Interviewer: We have a 72-residue minibinder for the Pseudomonas carbon storage regulator CsrA.

The target sequence is: MLVIGREVGEIIVIGDDIRIMVVESRDGVVRFGVEAPREVPVHRAEVYKRIKEAEQGLISPEPTSSRIGPRRGLAC

The starting design is: SMKLYLTIILEKDDDGKYPVKLEIRAENGSSDAWYIFASKSLEKAKRFFNRIVREARELEKNLDIEVKVIPL

In silico complex, binder last:
Amino acid sequence: MLVIGREVGEIIVIGDDIRIMVVESRDGVVRFGVEAPREVPVHRAEVYKRIKEAEQGLISPEPTSSRIGPRRGLAC
Amino acid sequence: SMKLYLTIILEKDDDGKYPVKLEIRAENGSSDAWYIFASKSLEKAKRFFNRIVREARELEKNLDIEVKVIPL
């Protein structure tokens, strides 16, 4: 997910490692991104659930859910 | 510019892990959530959770955000 033009979201950093960005803000709709160093795995809540199900053998993990943009591991 | 509402939550999963969830809500209703940590060790999860809470509350002092905390 990438960034929206120059209206770039403000970046809020928690503890020097969790970065929160506003990636889209228009017409009362705001979208967020969260980024962390490689050793801190960050997942959107719905993705985390699918990873758990795959660990239990119910579905395949989708490390290449194909369209995942190379946003450096941003959990979008 | 806009006010954000951060909620930091320590949970217990069905599989014995203790994830830490971050919910982010804008004042106009948009919201998303992420898991930013998970461990089978409650002690490790509590240490991560407490650190993130402390750091987030420091942000409240300087930014227009509100932090809510939901422990186990």
């Amino acid at each position: 997910m990438l960034v929206i033009g120059r209206e770039v979201g403000e970046i809020i950093v928690i503890g020097d490692d969790i970065r929160i960005m506003v990636v889209e803000s228009r017409d009362g709709v705001v979208r967020f991104g969260v980024e962390a160093p490689r050793e801190v795995p960050v997942h959107r809540a719905e993705v985390y659930k699918r990873i758990k199900e795959a660990e239990q053998g119910l579905i395949s993990p989708e490390p290449t859910s194909s369209r995942i943009g190379p946003r450096r591991g941003l959990a979008c | 510019s806009m006010k954000l509402y951060l909620t930091i939550i320590l949970e217990k999963d069905d599989d014995g892990k203790y994830p830490v969830k971050l919910e982010i809500r804008a004042e106009n209703g948009s919201s998303d959530a992420w898991y930013i940590f998970a461990s089978k060790s409650l002690e490790k999860a509590k240490r991560f959770f407490n650190r993130i809470v402390r750091e987030a509350r420091e942000l409240e002092k300087n930014l227009d955000i509100e932090v809510k905390v939901i422990p186990l």

How does it sit?

Designer: Every structure and binding outcome here comes from computation, not measurement. The binder's third strand runs along the target, with A33 and Y35 making backbone hydrogen bonds to target A45 and H43. Binder L4, L6, L22 and I24 cover a hydrophobic patch around target I20 and F32, while the binder's helix rests on target I14.

Interviewer: That is the current lead, then. What do the binder changes D13Q and I65R do?

Designer: Predicted binding is about the same, so neither is kept. Loop residue D13 has a salt bridge to target K52 and a hydrogen bond to Y48, whereas glutamine only grazes them. Position 65 loses its faint touch on target I12. The pose shifts, adding contacts with target V3, I4 and R6 that may compensate.

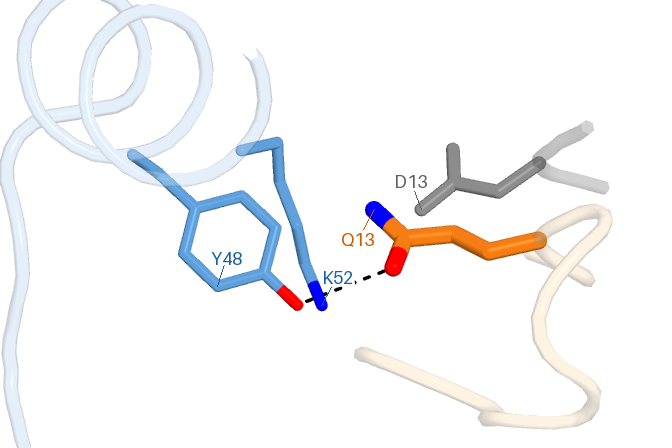
D13Q beside target Y48 and K52, with the old side chain gray, the new one orange and target residues blue. Throughout, dashed lines are the polar contacts of just the one model drawn; some don't hold up in repeat predictions, and the text doesn't count them.

Interviewer: And K17T with I24Y?

Designer: They are predicted to impair binding. Loop residue K17 only brushes target Y48, but I24, on the second strand, lies against target I20 and F32. Tyrosine may be too bulky there, though the variant has no reliable pose to check.

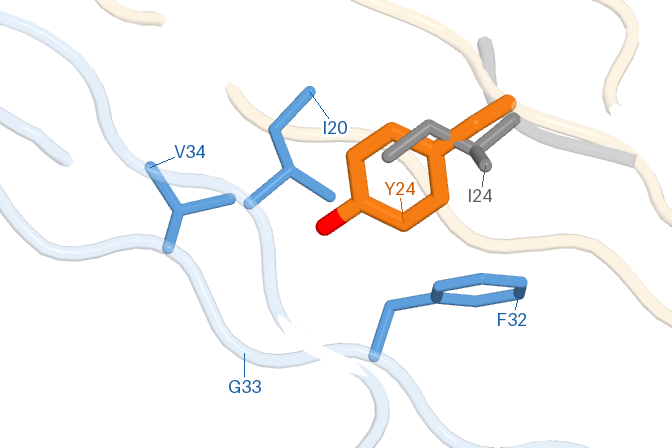
I24Y with target I20 and F32.

Interviewer: What about D14G and L22R?

Designer: That is a poorer predicted binder. Loop residue D14 hardly reaches target K52, while second-strand L22 rests on target I20. The variant's placement is uncertain, but burying arginine's charge in a hydrophobic patch would probably be costly.

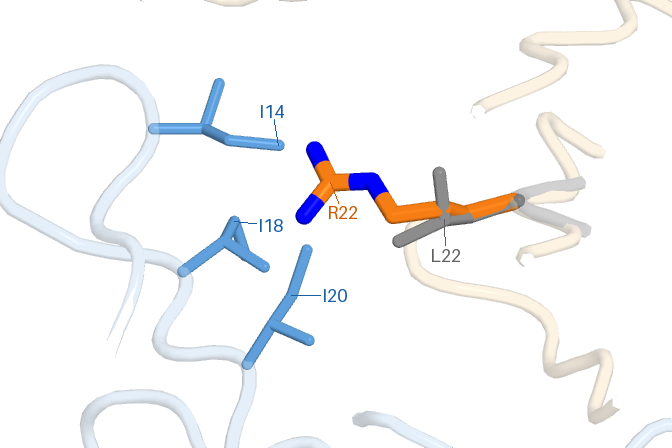
L22R superimposed on the earlier pose, near target I14, I18 and I20.

Interviewer: How do L6V and S30M fare?

Designer: They are expected to hurt. First-strand L6 touches target I20, and third-strand S30 hydrogen-bonds to the backbone of target V30. Valine has less reach and methionine lacks the hydroxyl, so either could explain why no convincing complex emerges.

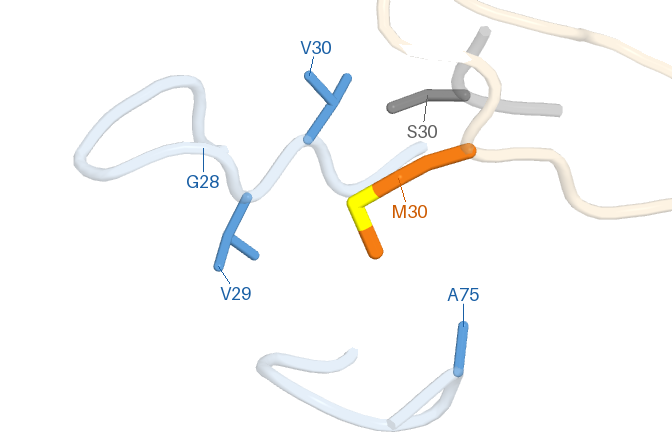
S30M beside target G28, V29 and V30.

Interviewer: Then D15W with L22Q?

Designer: The modelled interface deteriorates. Replacing loop residue D15 removes a negative charge near target E55, but glutamine puts a polar group where leucine meets target I20. With no dependable pose, that mismatch is only a plausible cause.

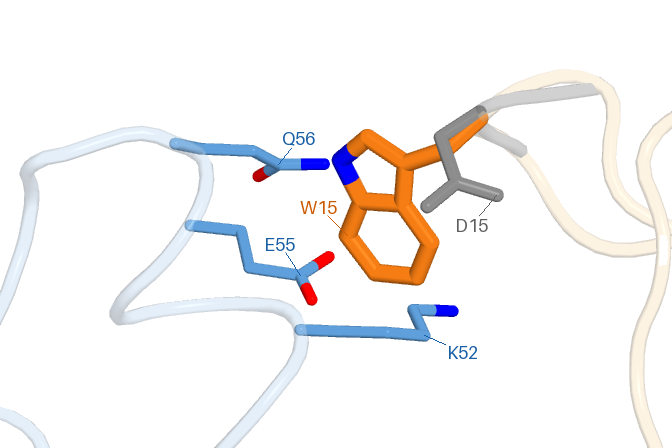
D15W overlaid on the earlier pose, near target K52, E55 and Q56.

Interviewer: What happens with A33E and Y35E?

Designer: They are predicted to diminish binding. Both positions pair with the target backbone, and the Y35 ring also lies on target A45 and Y48. The variant cannot be placed confidently; perhaps losing the ring and adding neighbouring negative charges unsettles the strand.

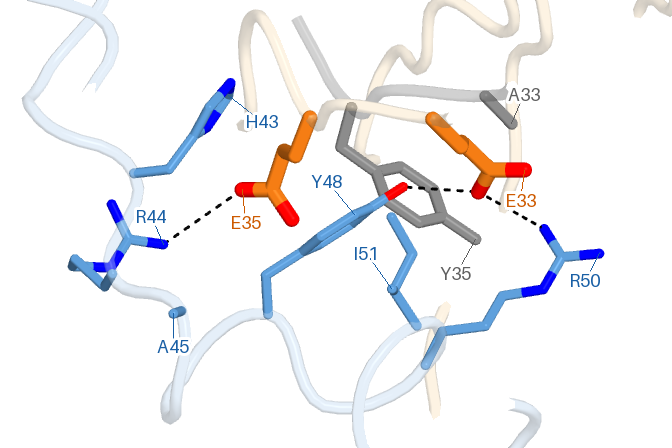
A33E and Y35E with target H43, R44, A45 and Y48.

Interviewer: And Y35W with E55Q?

Designer: This too is a poorer predicted binder. Tryptophan remains aromatic but may not fit tyrosine's place by target A45 and Y48. Binder E55, on the helix, leans on target I14 and G15, and the unresolved pose leaves either change suspect.

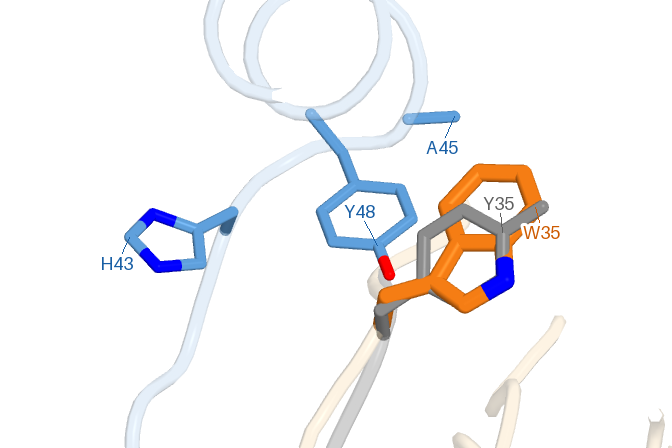
Y35W beside target H43, A45 and Y48.

Interviewer: What does the round with R25K and A56E give?

Designer: The pair is expected to hurt. Second-strand R25 and helical A56 only skim target F32 and I14 respectively, and no trustworthy pose results. The contacts don't explain this one.

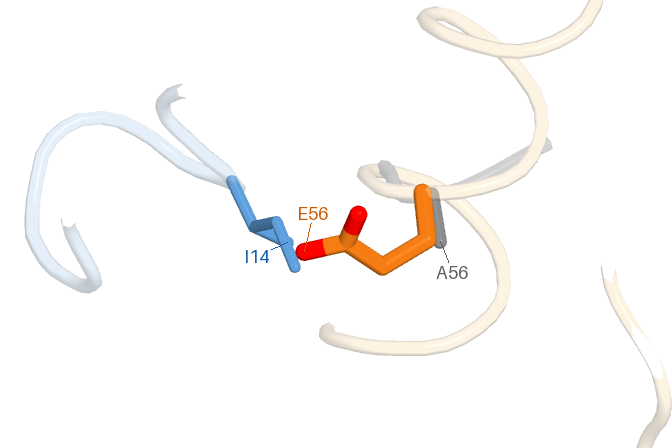
A56E placed on the earlier pose, near target I14.

Interviewer: How about L4I and Y35P?

Designer: They are predicted to impair binding. First-strand L4 contacts target F32, and Y35 pairs with target H43. Proline lacks a backbone amide hydrogen and suits strands poorly, so it may break that pairing, although the variant's geometry is uncertain.

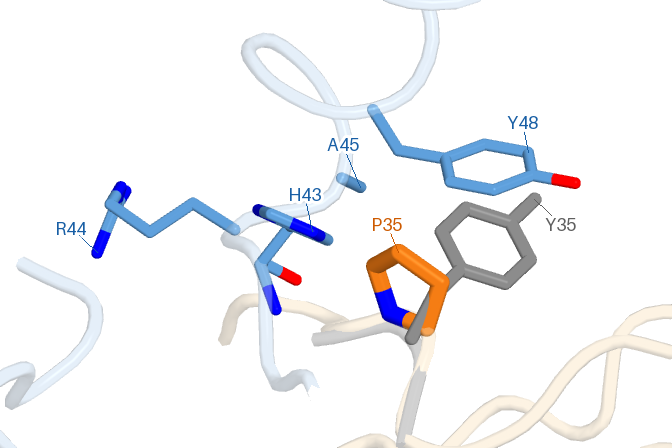
Y35P overlaid on the earlier pose, with target H43, A45 and Y48.

Interviewer: And S1N with W34M?

Designer: The modelled interface deteriorates. Terminal S1 hydrogen-bonds to target E10, while third-strand W34 spreads across target F32 to V34 and V42 to R44. No firm pose emerges, and flexible methionine may be a poor substitute for that broad ring.

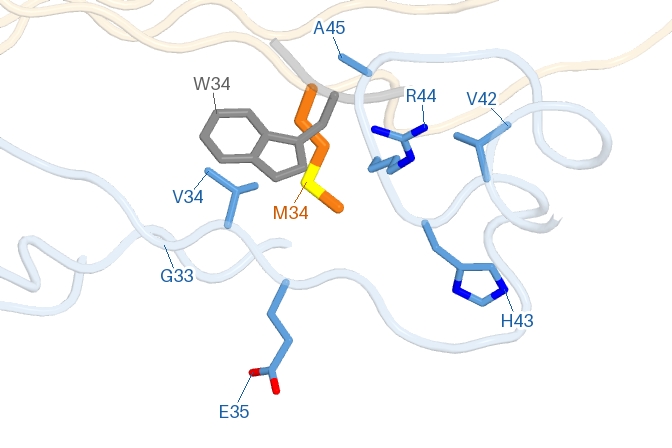
W34M among target G33, V34, V42 and R44.

Interviewer: What of S30W and A56I?

Designer: They are predicted to diminish binding, so the starting design remains the current lead. Tryptophan removes the hydroxyl that bonds to target V30, and isoleucine adds bulk near target I14. Crowding is possible, but the pose is too doubtful to tell.

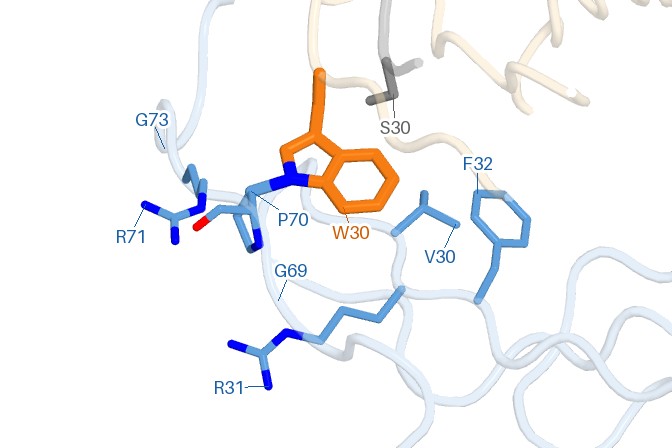
S30W near target V30, R31 and F32.

Interviewer: How do I24V and I36L fare?

Designer: They are predicted to improve binding greatly, and this becomes the current lead. Valine keeps the contacts with target I20 and F32, and third-strand leucine still meets target V42. Next door, binder F37 gains a backbone hydrogen bond to target P41. Subtly reshaped hydrophobic side chains may let the strand pair further along, though neither change can take the credit alone.

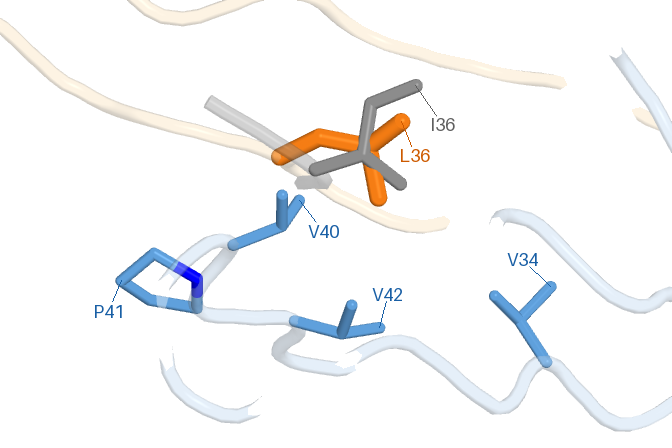
I36L with target V34, V40, P41 and V42.

Interviewer: From that design, what do D13N and L59G do?

Designer: They are expected to hurt. Asparagine keeps the hydrogen bond to target Y48 but loses the salt bridge to K52. Glycine gives up L59's packing against target I12 and I14 and may loosen the helix. New contacts from binder W34 and I65 apparently don't compensate.

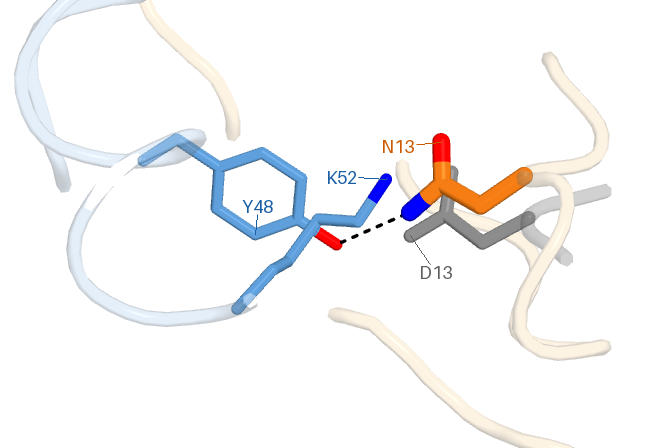
D13N beside target Y48 and K52.

Interviewer: And L4I with D14E?

Designer: Predicted binding is essentially unchanged, and the current lead stays. Isoleucine still meets target F32, while position 14 trades a glancing contact with target K52 for one with Q56. This suggests proline was the trouble when L4I accompanied Y35P, although the background differs.

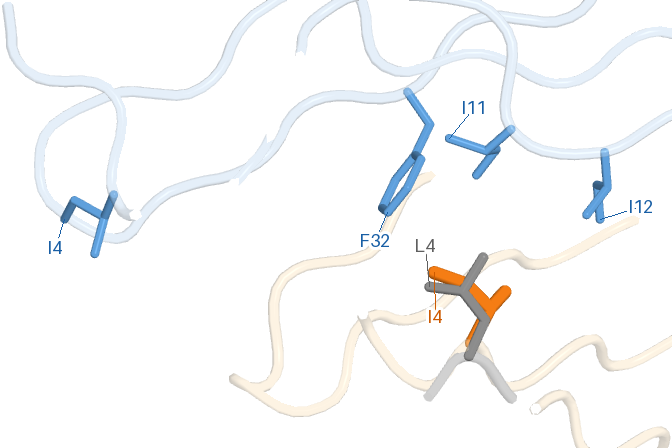
L4I among target I4, I11, I12 and F32.

Interviewer: What about L22Y and Y35W?

Designer: That is a far poorer predicted binder. Both enlarge side chains already in contact, L22 with target I20 and Y35 with target A45 and Y48. Overfilling may explain why no credible pose appears, but neither change is isolated.

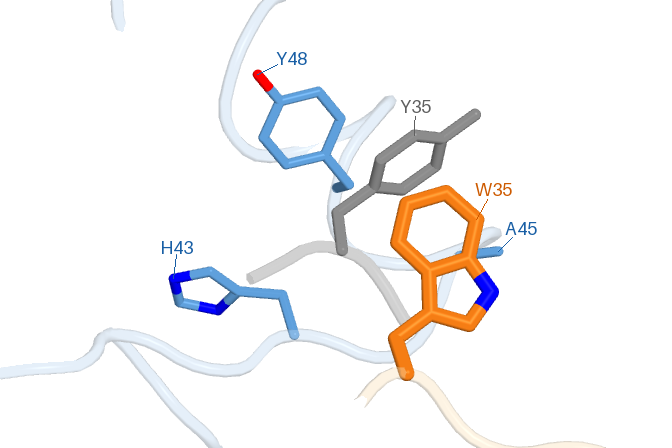
Y35W superimposed on the earlier pose, beside target H43, A45 and Y48.

Interviewer: Then D15N with D32Y?

Designer: The modelled interface deteriorates sharply. In the current lead, third-strand D32 forms salt bridges with target R31 and R44 and hydrogen-bonds to the backbone of F32. Tyrosine merely lies against target R31 and F32. Position 15 exchanges a salt bridge with target K52 for a hydrogen bond to Q56, and binder N28 loses its bond to target G28. Lost charge pairing is the likely cost.

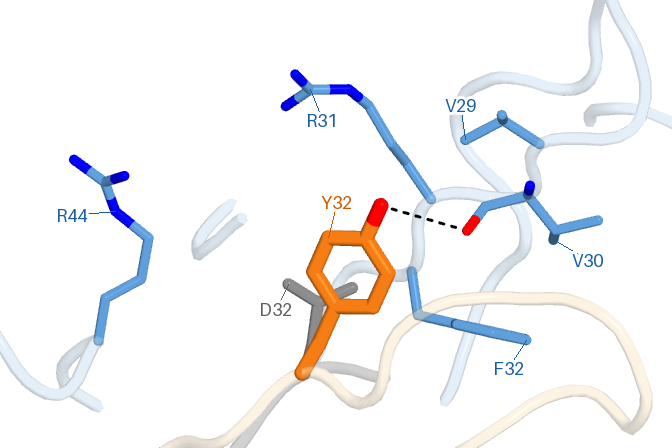
D32Y with target R31, F32 and R44.

Interviewer: What happens with L6F and D32R?

Designer: They are predicted to impair binding severely. Arginine puts a positive charge where aspartate pairs with target R31 and R44, so repulsion is plausible. L6 only brushes target I14 in the current lead, and without a reliable pose phenylalanine's part is unclear.

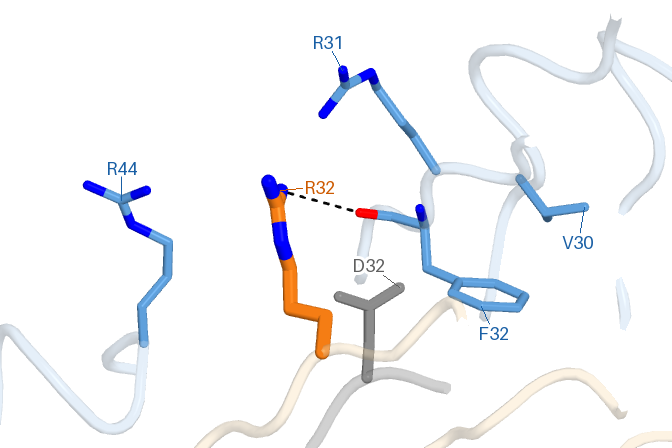
D32R near target R31, F32 and R44.

Interviewer: And W34F with L63Q?

Designer: They are predicted to boost binding, and both join the current lead. Phenylalanine keeps tryptophan's contacts except for target H43. Loop position 63, previously without a stable contact, now grazes target I11 and I12, while binder L4 gains packing on I11 and binder I65 on I12. The smaller ring may let the sheet settle, but glutamine could contribute too.

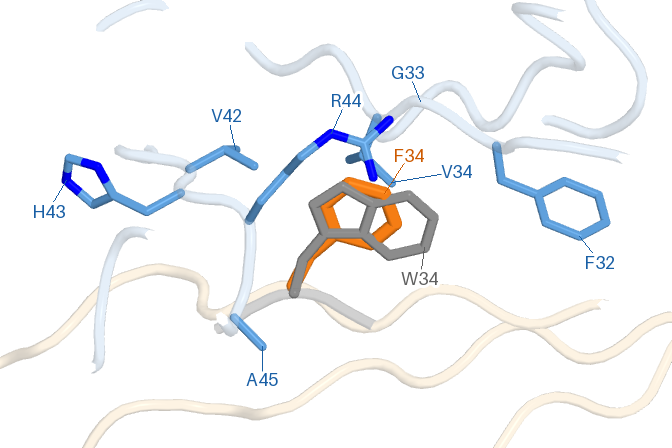
W34F among target F32, V34, V42 and R44.

Interviewer: How do K17D and E55N fare?

Designer: They are expected to hurt, so neither is kept. The new aspartate pairs with target K52 but sits near negatively charged target E55. The asparagine keeps the helix's contacts with target I14 and G15 and removes a like charge near target D17. However, binder F37 loses its backbone bond to target P41, and binder L4 leaves target I11, which may outweigh those gains.

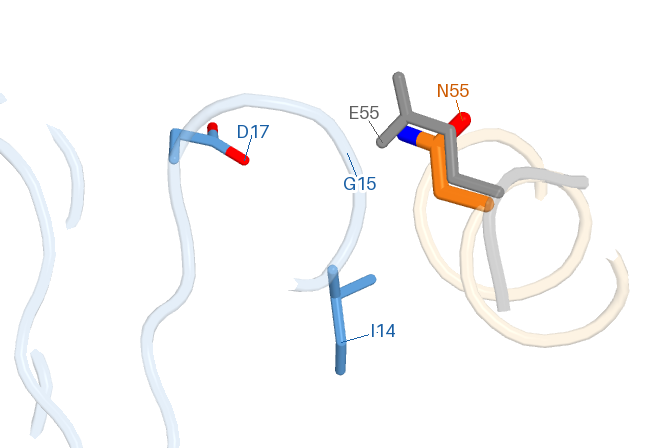
E55N beside target I14, G15 and D17.

Interviewer: Which design is best overall?

Designer: The one carrying I24V, W34F, I36L and L63Q, a far better predicted binder than the start, with a confidently modelled interface.

Its sequence is: SMKLYLTIILEKDDDGKYPVKLEVRAENGSSDAFYLFASKSLEKAKRFFNRIVREARELEKNQDIEVKVIPL

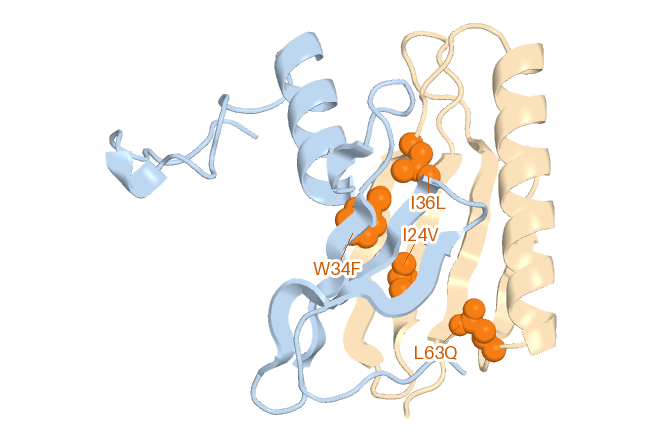
The whole final complex, with the target pale blue, the binder pale orange and side chains that differ from the start as orange spheres.

Interviewer: So what does this target want from a binder?

Designer: The predictions favor backbone pairing from binder A33, Y35 and F37 to target A45, H43 and P41. Along that stretch they favor an aromatic ring at 34, phenylalanine in the best design, tyrosine at 35 against target A45 and Y48, and leucine at 36, which ends up against target V40.

They also favor modest aliphatic side chains at binder 4, 22 and 24, over target I20 and F32, and hydrophobic ones at 52, 59 and 65, over target I12 and I14. Around these sit polar anchors: a small hydroxyl at binder 30 for the backbone of target V30, aspartate at 32 for target R31 and R44, and acidic residues at 13 and 15 for target K52.

Because changes come in pairs, the warnings about single residues are inferences. Still, the predictions argue against polar or bulky groups at 22 and 24, large residues at 30, methionine at 34, glutamate, proline or tryptophan at 35, glycine at 59, and removing or reversing the negative charge at 32.